A nanobody against an actinomycete carrier domain

A phenylalanine at the end of a helix marks the site examined here, on a carrier domain-containing protein from Actinomycetes. It follows two arginines, and the surrounding surface mixes leucines with acidic side chains. All structures and binding outcomes are computed, and none has been tested by experiment.

Target sequence: MTSSTRQSAEELLDLLTTEFGATEGSTAETPFDMMEFDSLVLVEVAVELSRRFGTEVPHEEVQEAGNVTGTVELLKSKGVAV

Starting nanobody: QVQLVESGGGLVQVGGSLRLSCVVSGSSFRFYPVGWYRQAPGKRREMVADITGNGITNYAGSVKGRFTISRDNAKKTSYLQMNNVKPEDTGVYYCRLEGLTDYWGQGTQVTVSS

Here is the predicted structure of the unmutated complex.
């Protein structure tokens, strides 16, 4: 895991905690269901990520990514500078 | 707590150039689109330009081709390069961090003189 990937994951975790209510004590490796994120919350997260980066981020792919670190890798695969 | 501070405003002659800066603290800057807005006396605040976290830009028709928005995620800063300014560009310029809750700066005055 690169320094850039770690920093981006910490920033995404902060976003999820601040704006989406991720459970206290969550880390970038905590599975989304352990953050108390259901499929509706993941849809909302995917919509916001798509809007904020101007690229399509399907919620199914966020679910498959499984956690914050996986989601950063997903964003990188779509050409997002994270 | 999120804070946005605009700077770089001032007096500029018609046809001149000016660069505005918006420095952001207290947020995960790269995950927020940034917008620049302006308000002339007696008018409503209007969008000038915005930029996504991935650098995709959008401009109001009145500034397209003259203004350029950019961002530097490492410095948590957005820039608005204003070229070939016109009297109608006079106003207070605000930056906006576009999350689920919007965050606004206090604004910087730009005055275009003939």
């Amino acid at each position: 895991m690169t320094s850039s990937t770690r920093q981006s994951a910490e920033e995404l975790l902060d976003l999820l905690t601040t704006e989406f209510g991720a459970t206290e004590g969550s880390t970038a490796e905590t599975p989304f269901d352990m953050m108390e994120f259901d499929s509706l919350v993941l849809v909302e997260v995917a919509v916001e990520l798509s809007r904020r980066f101007g690229t399509e981020v399907p919620h199914e792919e966020v679910q498959e990514a499984g956690n914050v670190t996986g989601t950063v890798e997903l964003l990188k695969s779509k050409g997002v500078a994270v | 707590q999120v804070q946005l501070v605009e700077s770089g405003g001032g007096l500029v002659q018609v046809g001149g150039s000016l660069r505005l800066s918006c420095v952001v603290s207290g947020s995960s800057f790269r995950f927020y689109p940034v917008g620049w807005y302006r308000q002339a006396p007696g008018k409503r605040r209007e969008m000038v330009a915005d930029i996504t976290g991935n650098g995709i830009t959008n401009y109001a028709g009145s500034v397209k081709g003259r203004f350029t928005i950019s961002r530097d995620n490492a410095k948590k800063t957005s820039y608005l390069q204003m070229n070939n300014v016109k009297p109608e560009d006079t106003g207070v310029y605000y930056c906006r961090l576009e999350g689920l809750t919007d965050y606004w700066g206090q604004g910087t005055q730009v005055t275009v003189s003939s």

Residues are numbered sequentially along each chain, without an antibody scheme. Edits always refer to the binder, and each mutant is built on and compared with the best design so far, the reference. At the start, binder Phe31 in CDR1 lies against that phenylalanine, target Phe53, and nearby leucines. CDR2 meets target Arg52 to Gly54, while CDR3 reaches target Glu19, Phe20, Glu48 and Arg51.

The complex with the T52A, E98Y mutant is predicted to be less tight than the reference. In CDR2, Ala52 gives up the threonine's packing on target Phe53, and nearby Ile56 loses target Gly54. In CDR3, Tyr98 lacks the backbone hydrogen bond that Glu98 makes to target Arg51. New CDR1 contacts apparently do not compensate.

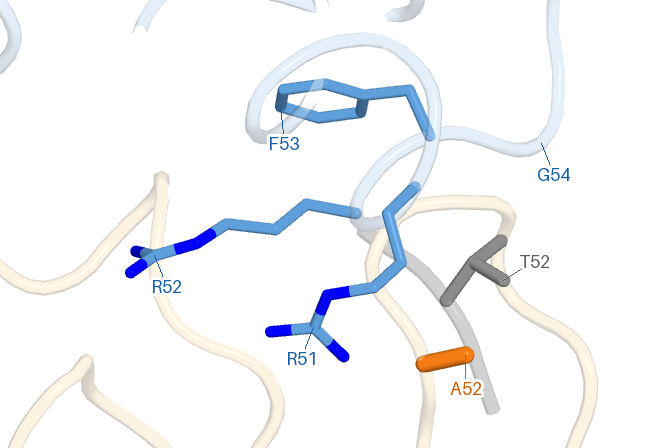
T52A near target Arg51 to Gly54, with the old side chain gray, the new one orange and target residues blue. The close-ups each come from a single predicted structure, whose polar contacts are dashed; the text goes by what most predictions agree on, which may be fewer bonds.

According to the prediction, the S28Y mutant binds far worse than the reference. Ser28 in CDR1 hydrogen-bonds to target Asp14 and the backbone of target Glu11, whereas tyrosine yields no reliable complex. The ring may be too bulky this close to the helix.

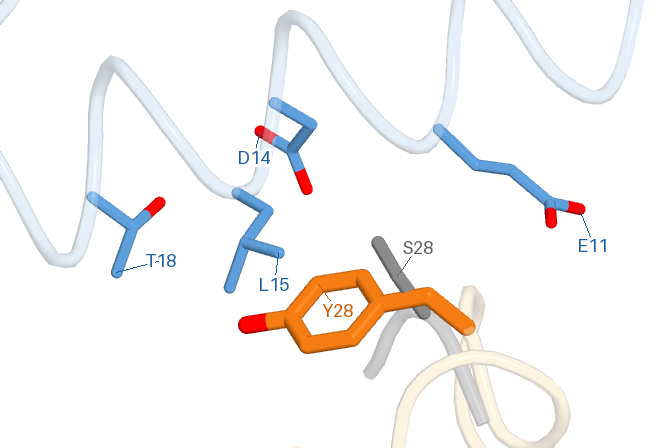
S28Y beside target Glu11, Asp14 and Leu15.

With F31W and P33I, both in CDR1, the modelled interaction is reinforced. Trp31 keeps the phenylalanine's contacts with target Glu11, Leu12, Leu15, Leu49, Arg52 and Phe53, extends to Ser8, Leu75 and Val82, and adds a hydrogen bond to Glu11. Ile33 lies along target Arg51 as well as Arg52, although binder Glu98 loses its bond to Arg51. Fuller nonpolar packing is a plausible cause, but neither edit can be credited alone. This mutant becomes the reference.

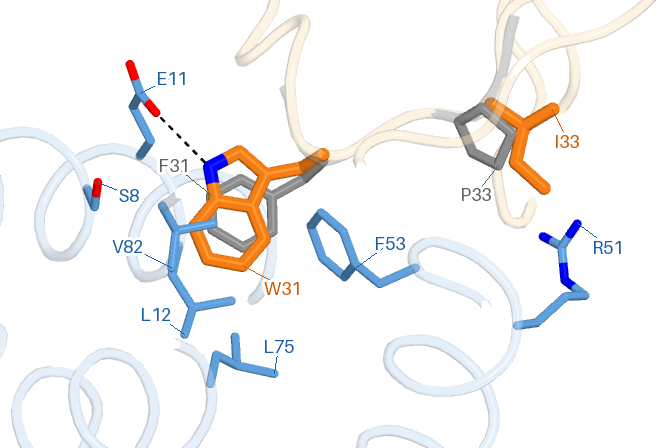
F31W and P33I with target Leu12, Arg51, Phe53, Leu75 and Val82.

Following T52W, the target is expected to be bound far worse than by the reference. Thr52 here only grazes target Arg52 and Phe53. The tryptophan rests on target Arg51 instead, and binder Ile33 loses that contact, suggesting that the large ring displaces its neighbour.

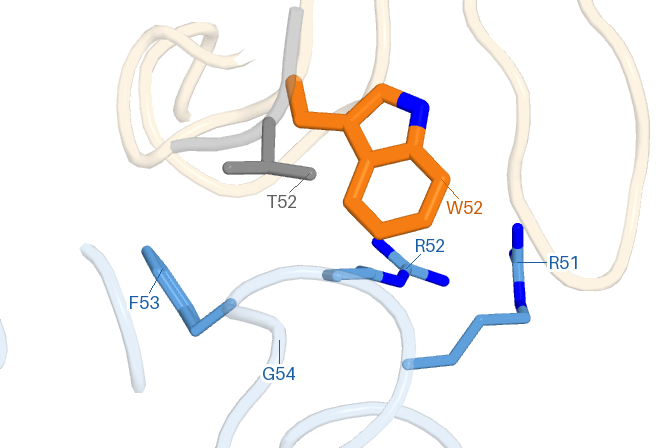
T52W near target Arg51, Arg52 and Phe53.

The G53L, L100T mutant forms a far weaker predicted complex, with no dependable placement. Binder Gly53 in CDR2 normally makes a backbone-to-backbone hydrogen bond with target Arg52. Leu100 in CDR3 covers target Glu19, Phe20 and Glu48, and its backbone bonds to Glu19. Crowding at the first position or reduced nonpolar cover at the second could be responsible.

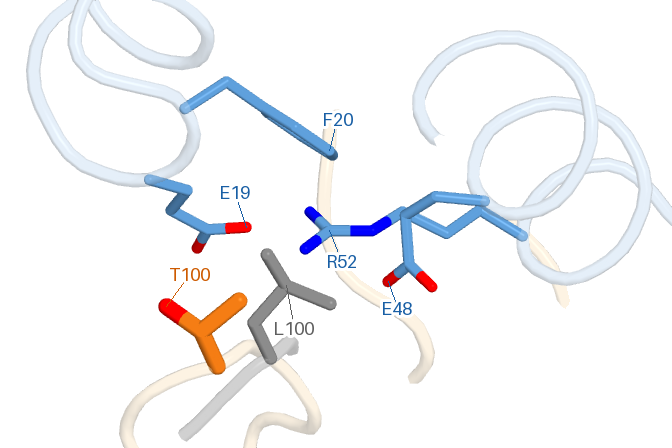
L100T beside target Glu19, Phe20 and Glu48.

The prediction has the G53R mutant binding far worse than the reference. This edit alone is enough to leave the binding mode unresolved. The close backbone approach to target Arg52 probably leaves little room for a side chain, consistent with the leucine result.

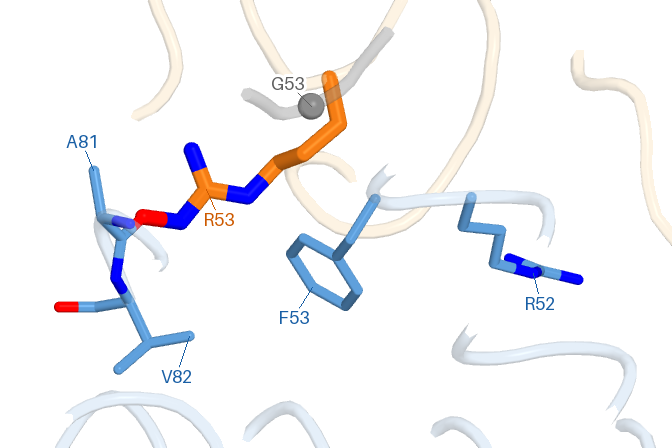
G53R near target Arg52, Phe53 and Ala81.

With G53H and T101D, the computed interaction is severely undermined, and no credible complex emerges. Histidine again replaces the glycine that bonds to target Arg52. Thr101 in CDR3 only brushes target Glu19, so aspartate may add charge repulsion, but losing the glycine could suffice.

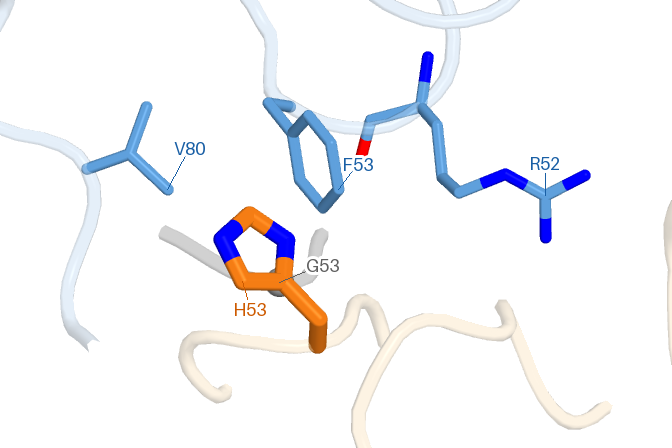
G53H near target Arg52, Phe53 and Val80.

After Y32F, the target is predicted to be bound better than by the reference. Tyr32 in CDR1 rests on target Leu15, Glu19 and Arg52, whereas Phe32 only skims the last two, and binder Ser28 loses its bond to the target Glu11 backbone. The contacts do not explain the gain from removing the hydroxyl. Y32F is carried forward.

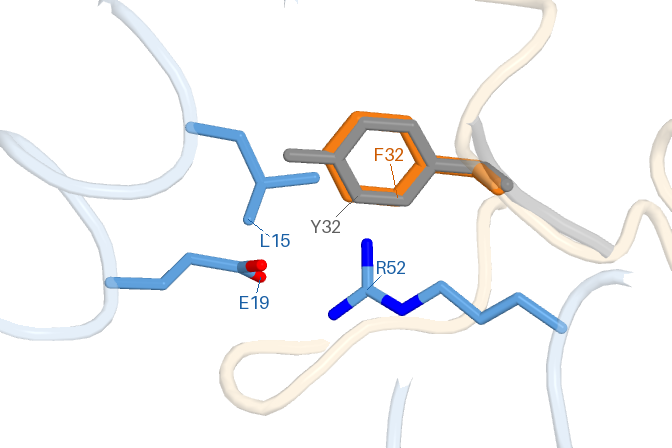
Y32F with target Leu15, Glu19 and Arg52.

The complex with the S28P, D102S mutant is modelled as tighter than the reference. Pro28 sits against target Glu11 as serine does, and position 102 in CDR3 makes no lasting contact with either side chain. Proline may stiffen CDR1, or removing a negative charge may suit this acidic target, but the contacts cannot decide. Both edits enter the reference.

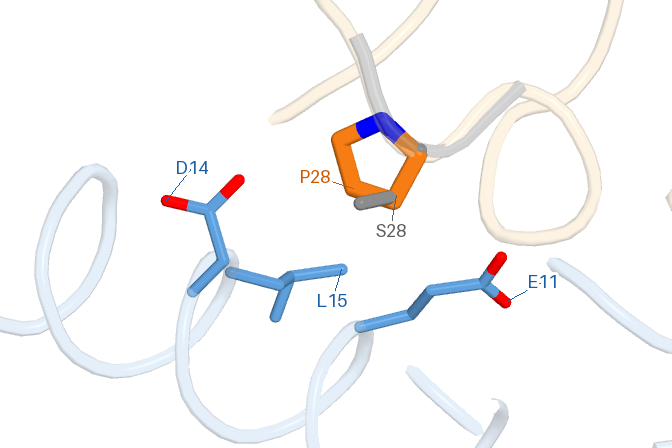
S28P beside target Glu11, Asp14 and Leu15.

According to the prediction, the W31H, T52Q mutant binds far worse, with no trustworthy orientation. Histidine is smaller and more polar than the tryptophan that fills the leucine-lined pocket. Glutamine is longer than the threonine now packed on target Arg52 and Phe53. Either mismatch could account for the loss.

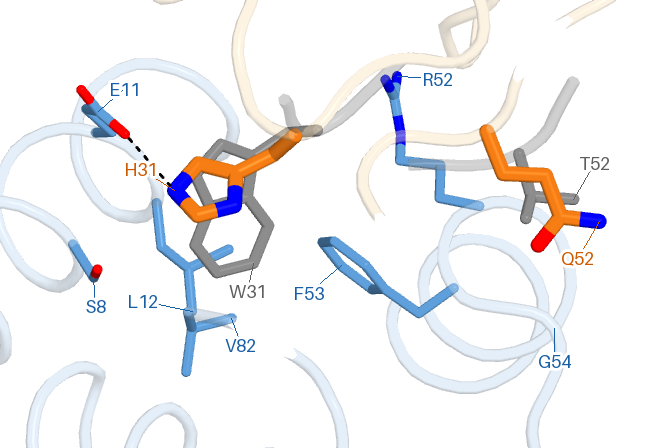
W31H and T52Q with target Glu11, Leu12, Arg52 and Phe53.

Owing to G99L and T101I in CDR3, the predicted interaction is greatly weakened and its geometry uncertain. In the reference, the Gly99 backbone hydrogen-bonds to target Arg51, while Thr101 hardly meets target Glu19. A side chain at position 99 may obstruct that backbone approach.

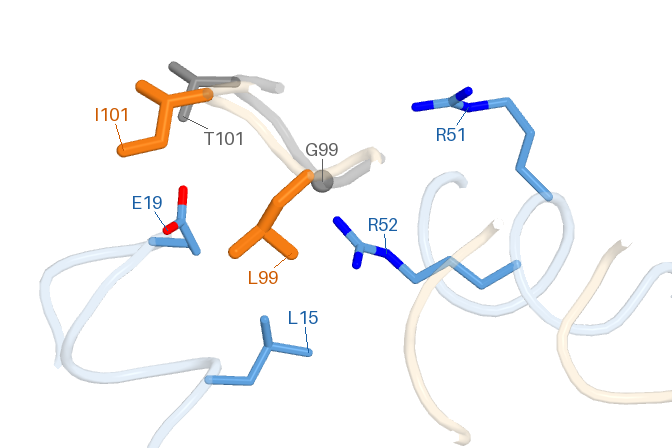
G99L and T101I near target Leu15, Glu19 and Arg51.

Following G99Y and L100E, the target is expected to be bound far worse, and the model settles on no reliable arrangement. Tyrosine adds bulk where the binder backbone meets target Arg51. Glutamate replaces a nonpolar contact with a charge near target Glu19 and Glu48, which probably repel it.

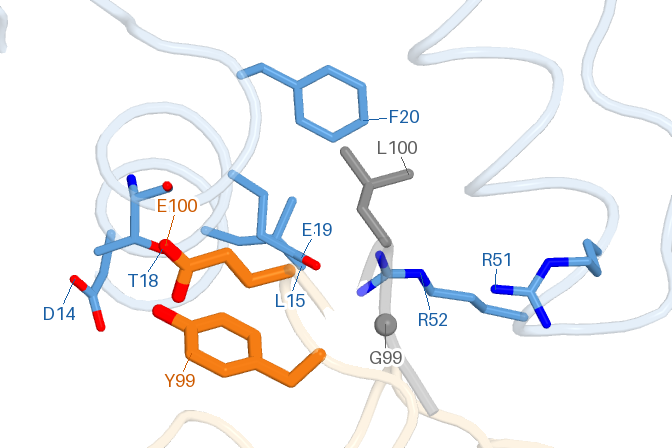
G99Y and L100E, laid onto the earlier design's pose, near target Glu19, Phe20 and Arg51.

The R30V, I33W mutant gives a much looser computed complex than the reference. Val30 in CDR1 cannot form the arginine's salt bridge with target Glu11. Trp33 still packs on target Arg51 and Arg52 and bonds to their backbones, but binder Phe32 and Leu100 lose, respectively, packing and a hydrogen bond at target Glu19. The new bonds appear not to offset these losses.

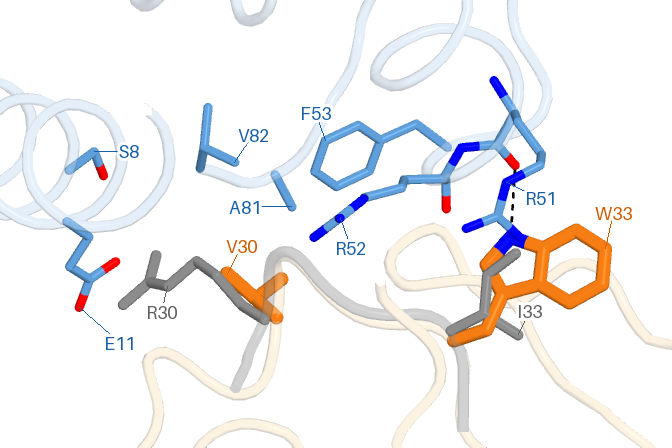
R30V and I33W with target Glu11, Arg51 and Arg52.

The E98K, G99V mutant is predicted to bind far worse and has no well-defined pose. Glu98 lies in light contact with target Arg51 and Arg52, where lysine would bring like charges together. Valine removes the glycine that bonds to Arg51. Every replacement of Gly99 fares badly, though always alongside another edit.

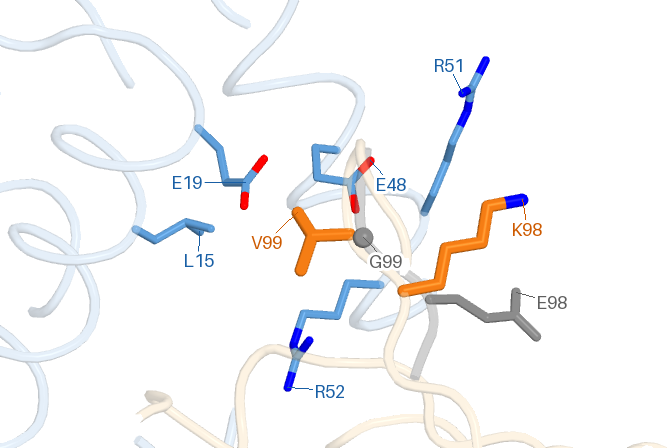
E98K and G99V near target Glu48, Arg51 and Arg52.

With W31Y and I56K, the modelled interaction is strongly undermined. Tyr31 keeps the core pocket contacts and bonds to the target Ser8 backbone, but loses Leu75, Val82 and the hydrogen bond to Glu11. Lys56 in CDR2 retains the isoleucine's contact with target Gly54 and adds a bond to its backbone. Burying a hydroxyl may be costly, although the lysine could also contribute.

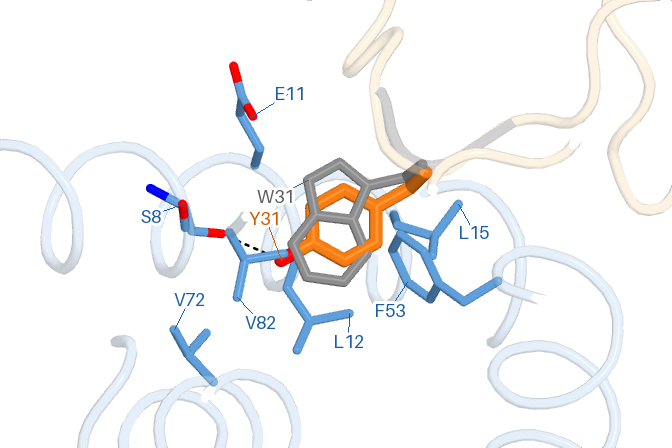
W31Y among target Ser8, Leu12, Leu15 and Phe53.

After R30Y and T52D, binding is expected to be far worse than in the reference, with no convincing complex. Tyrosine cannot supply the salt bridge to target Glu11, and aspartate puts a charge where threonine packs on target Arg52 and Phe53. Their separate effects are unresolved.

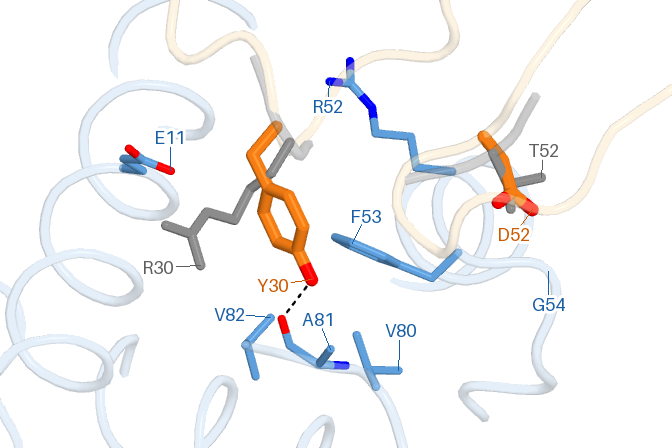
R30Y and T52D with target Glu11, Arg52 and Phe53.

The complex with the W31F, G55D mutant is predicted to be about as tight as the reference. Phe31 gives up target Ser8, Leu75, Val82 and the Glu11 hydrogen bond, while binder Pro28 and Phe32 gain packing on target Leu15. Position 55 in CDR2 has no stable contact before or after. The tryptophan's extra reach thus seems dispensable in this setting, and the reference is unchanged.

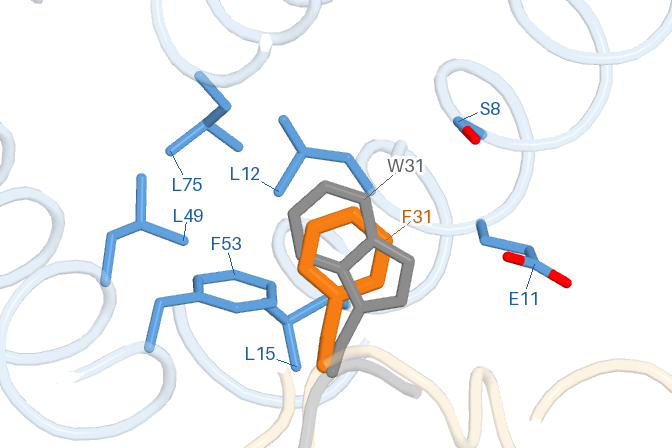
W31F among target Leu12, Leu15, Leu49 and Phe53.

The best design overall carries S28P, F31W, Y32F, P33I and D102S. It is predicted to bind far better than the starting nanobody, with a confidently modelled interface.

Final nanobody: QVQLVESGGGLVQVGGSLRLSCVVSGSPFRWFIVGWYRQAPGKRREMVADITGNGITNYAGSVKGRFTISRDNAKKTSYLQMNNVKPEDTGVYYCRLEGLTSYWGQGTQVTVSS

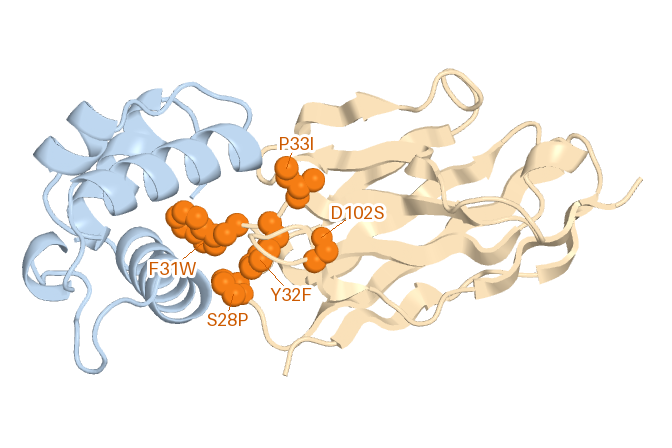
The final complex, with the target pale blue, the binder pale orange and side chains that differ from the start as orange spheres.

For this target, the predictions favor a large, mostly nonpolar ring at binder position 31, tryptophan or phenylalanine, in the pocket of target Leu12, Leu15, Leu49 and Phe53. Around it they favor compact Pro28 and positively charged Arg30 at target Glu11, phenylalanine over tyrosine at 32, and Ile33 along target Arg51 and Arg52. They also favor keeping small Thr52 against target Phe53, nonpolar Leu100 against target Phe20, and glycines at 53 and 99, whose backbones bond to the two arginines.

The clearest things to avoid, each shown by a single edit, are bulky rings at binder positions 28 and 52 and arginine in place of Gly53. Paired edits argue less directly against other side chains at 53 or 99, polar rings at 31, loss of Arg30, acidic residues near target Glu19 and positive charge facing the target arginines. Added hydrogen bonds alone do not ensure better predicted binding.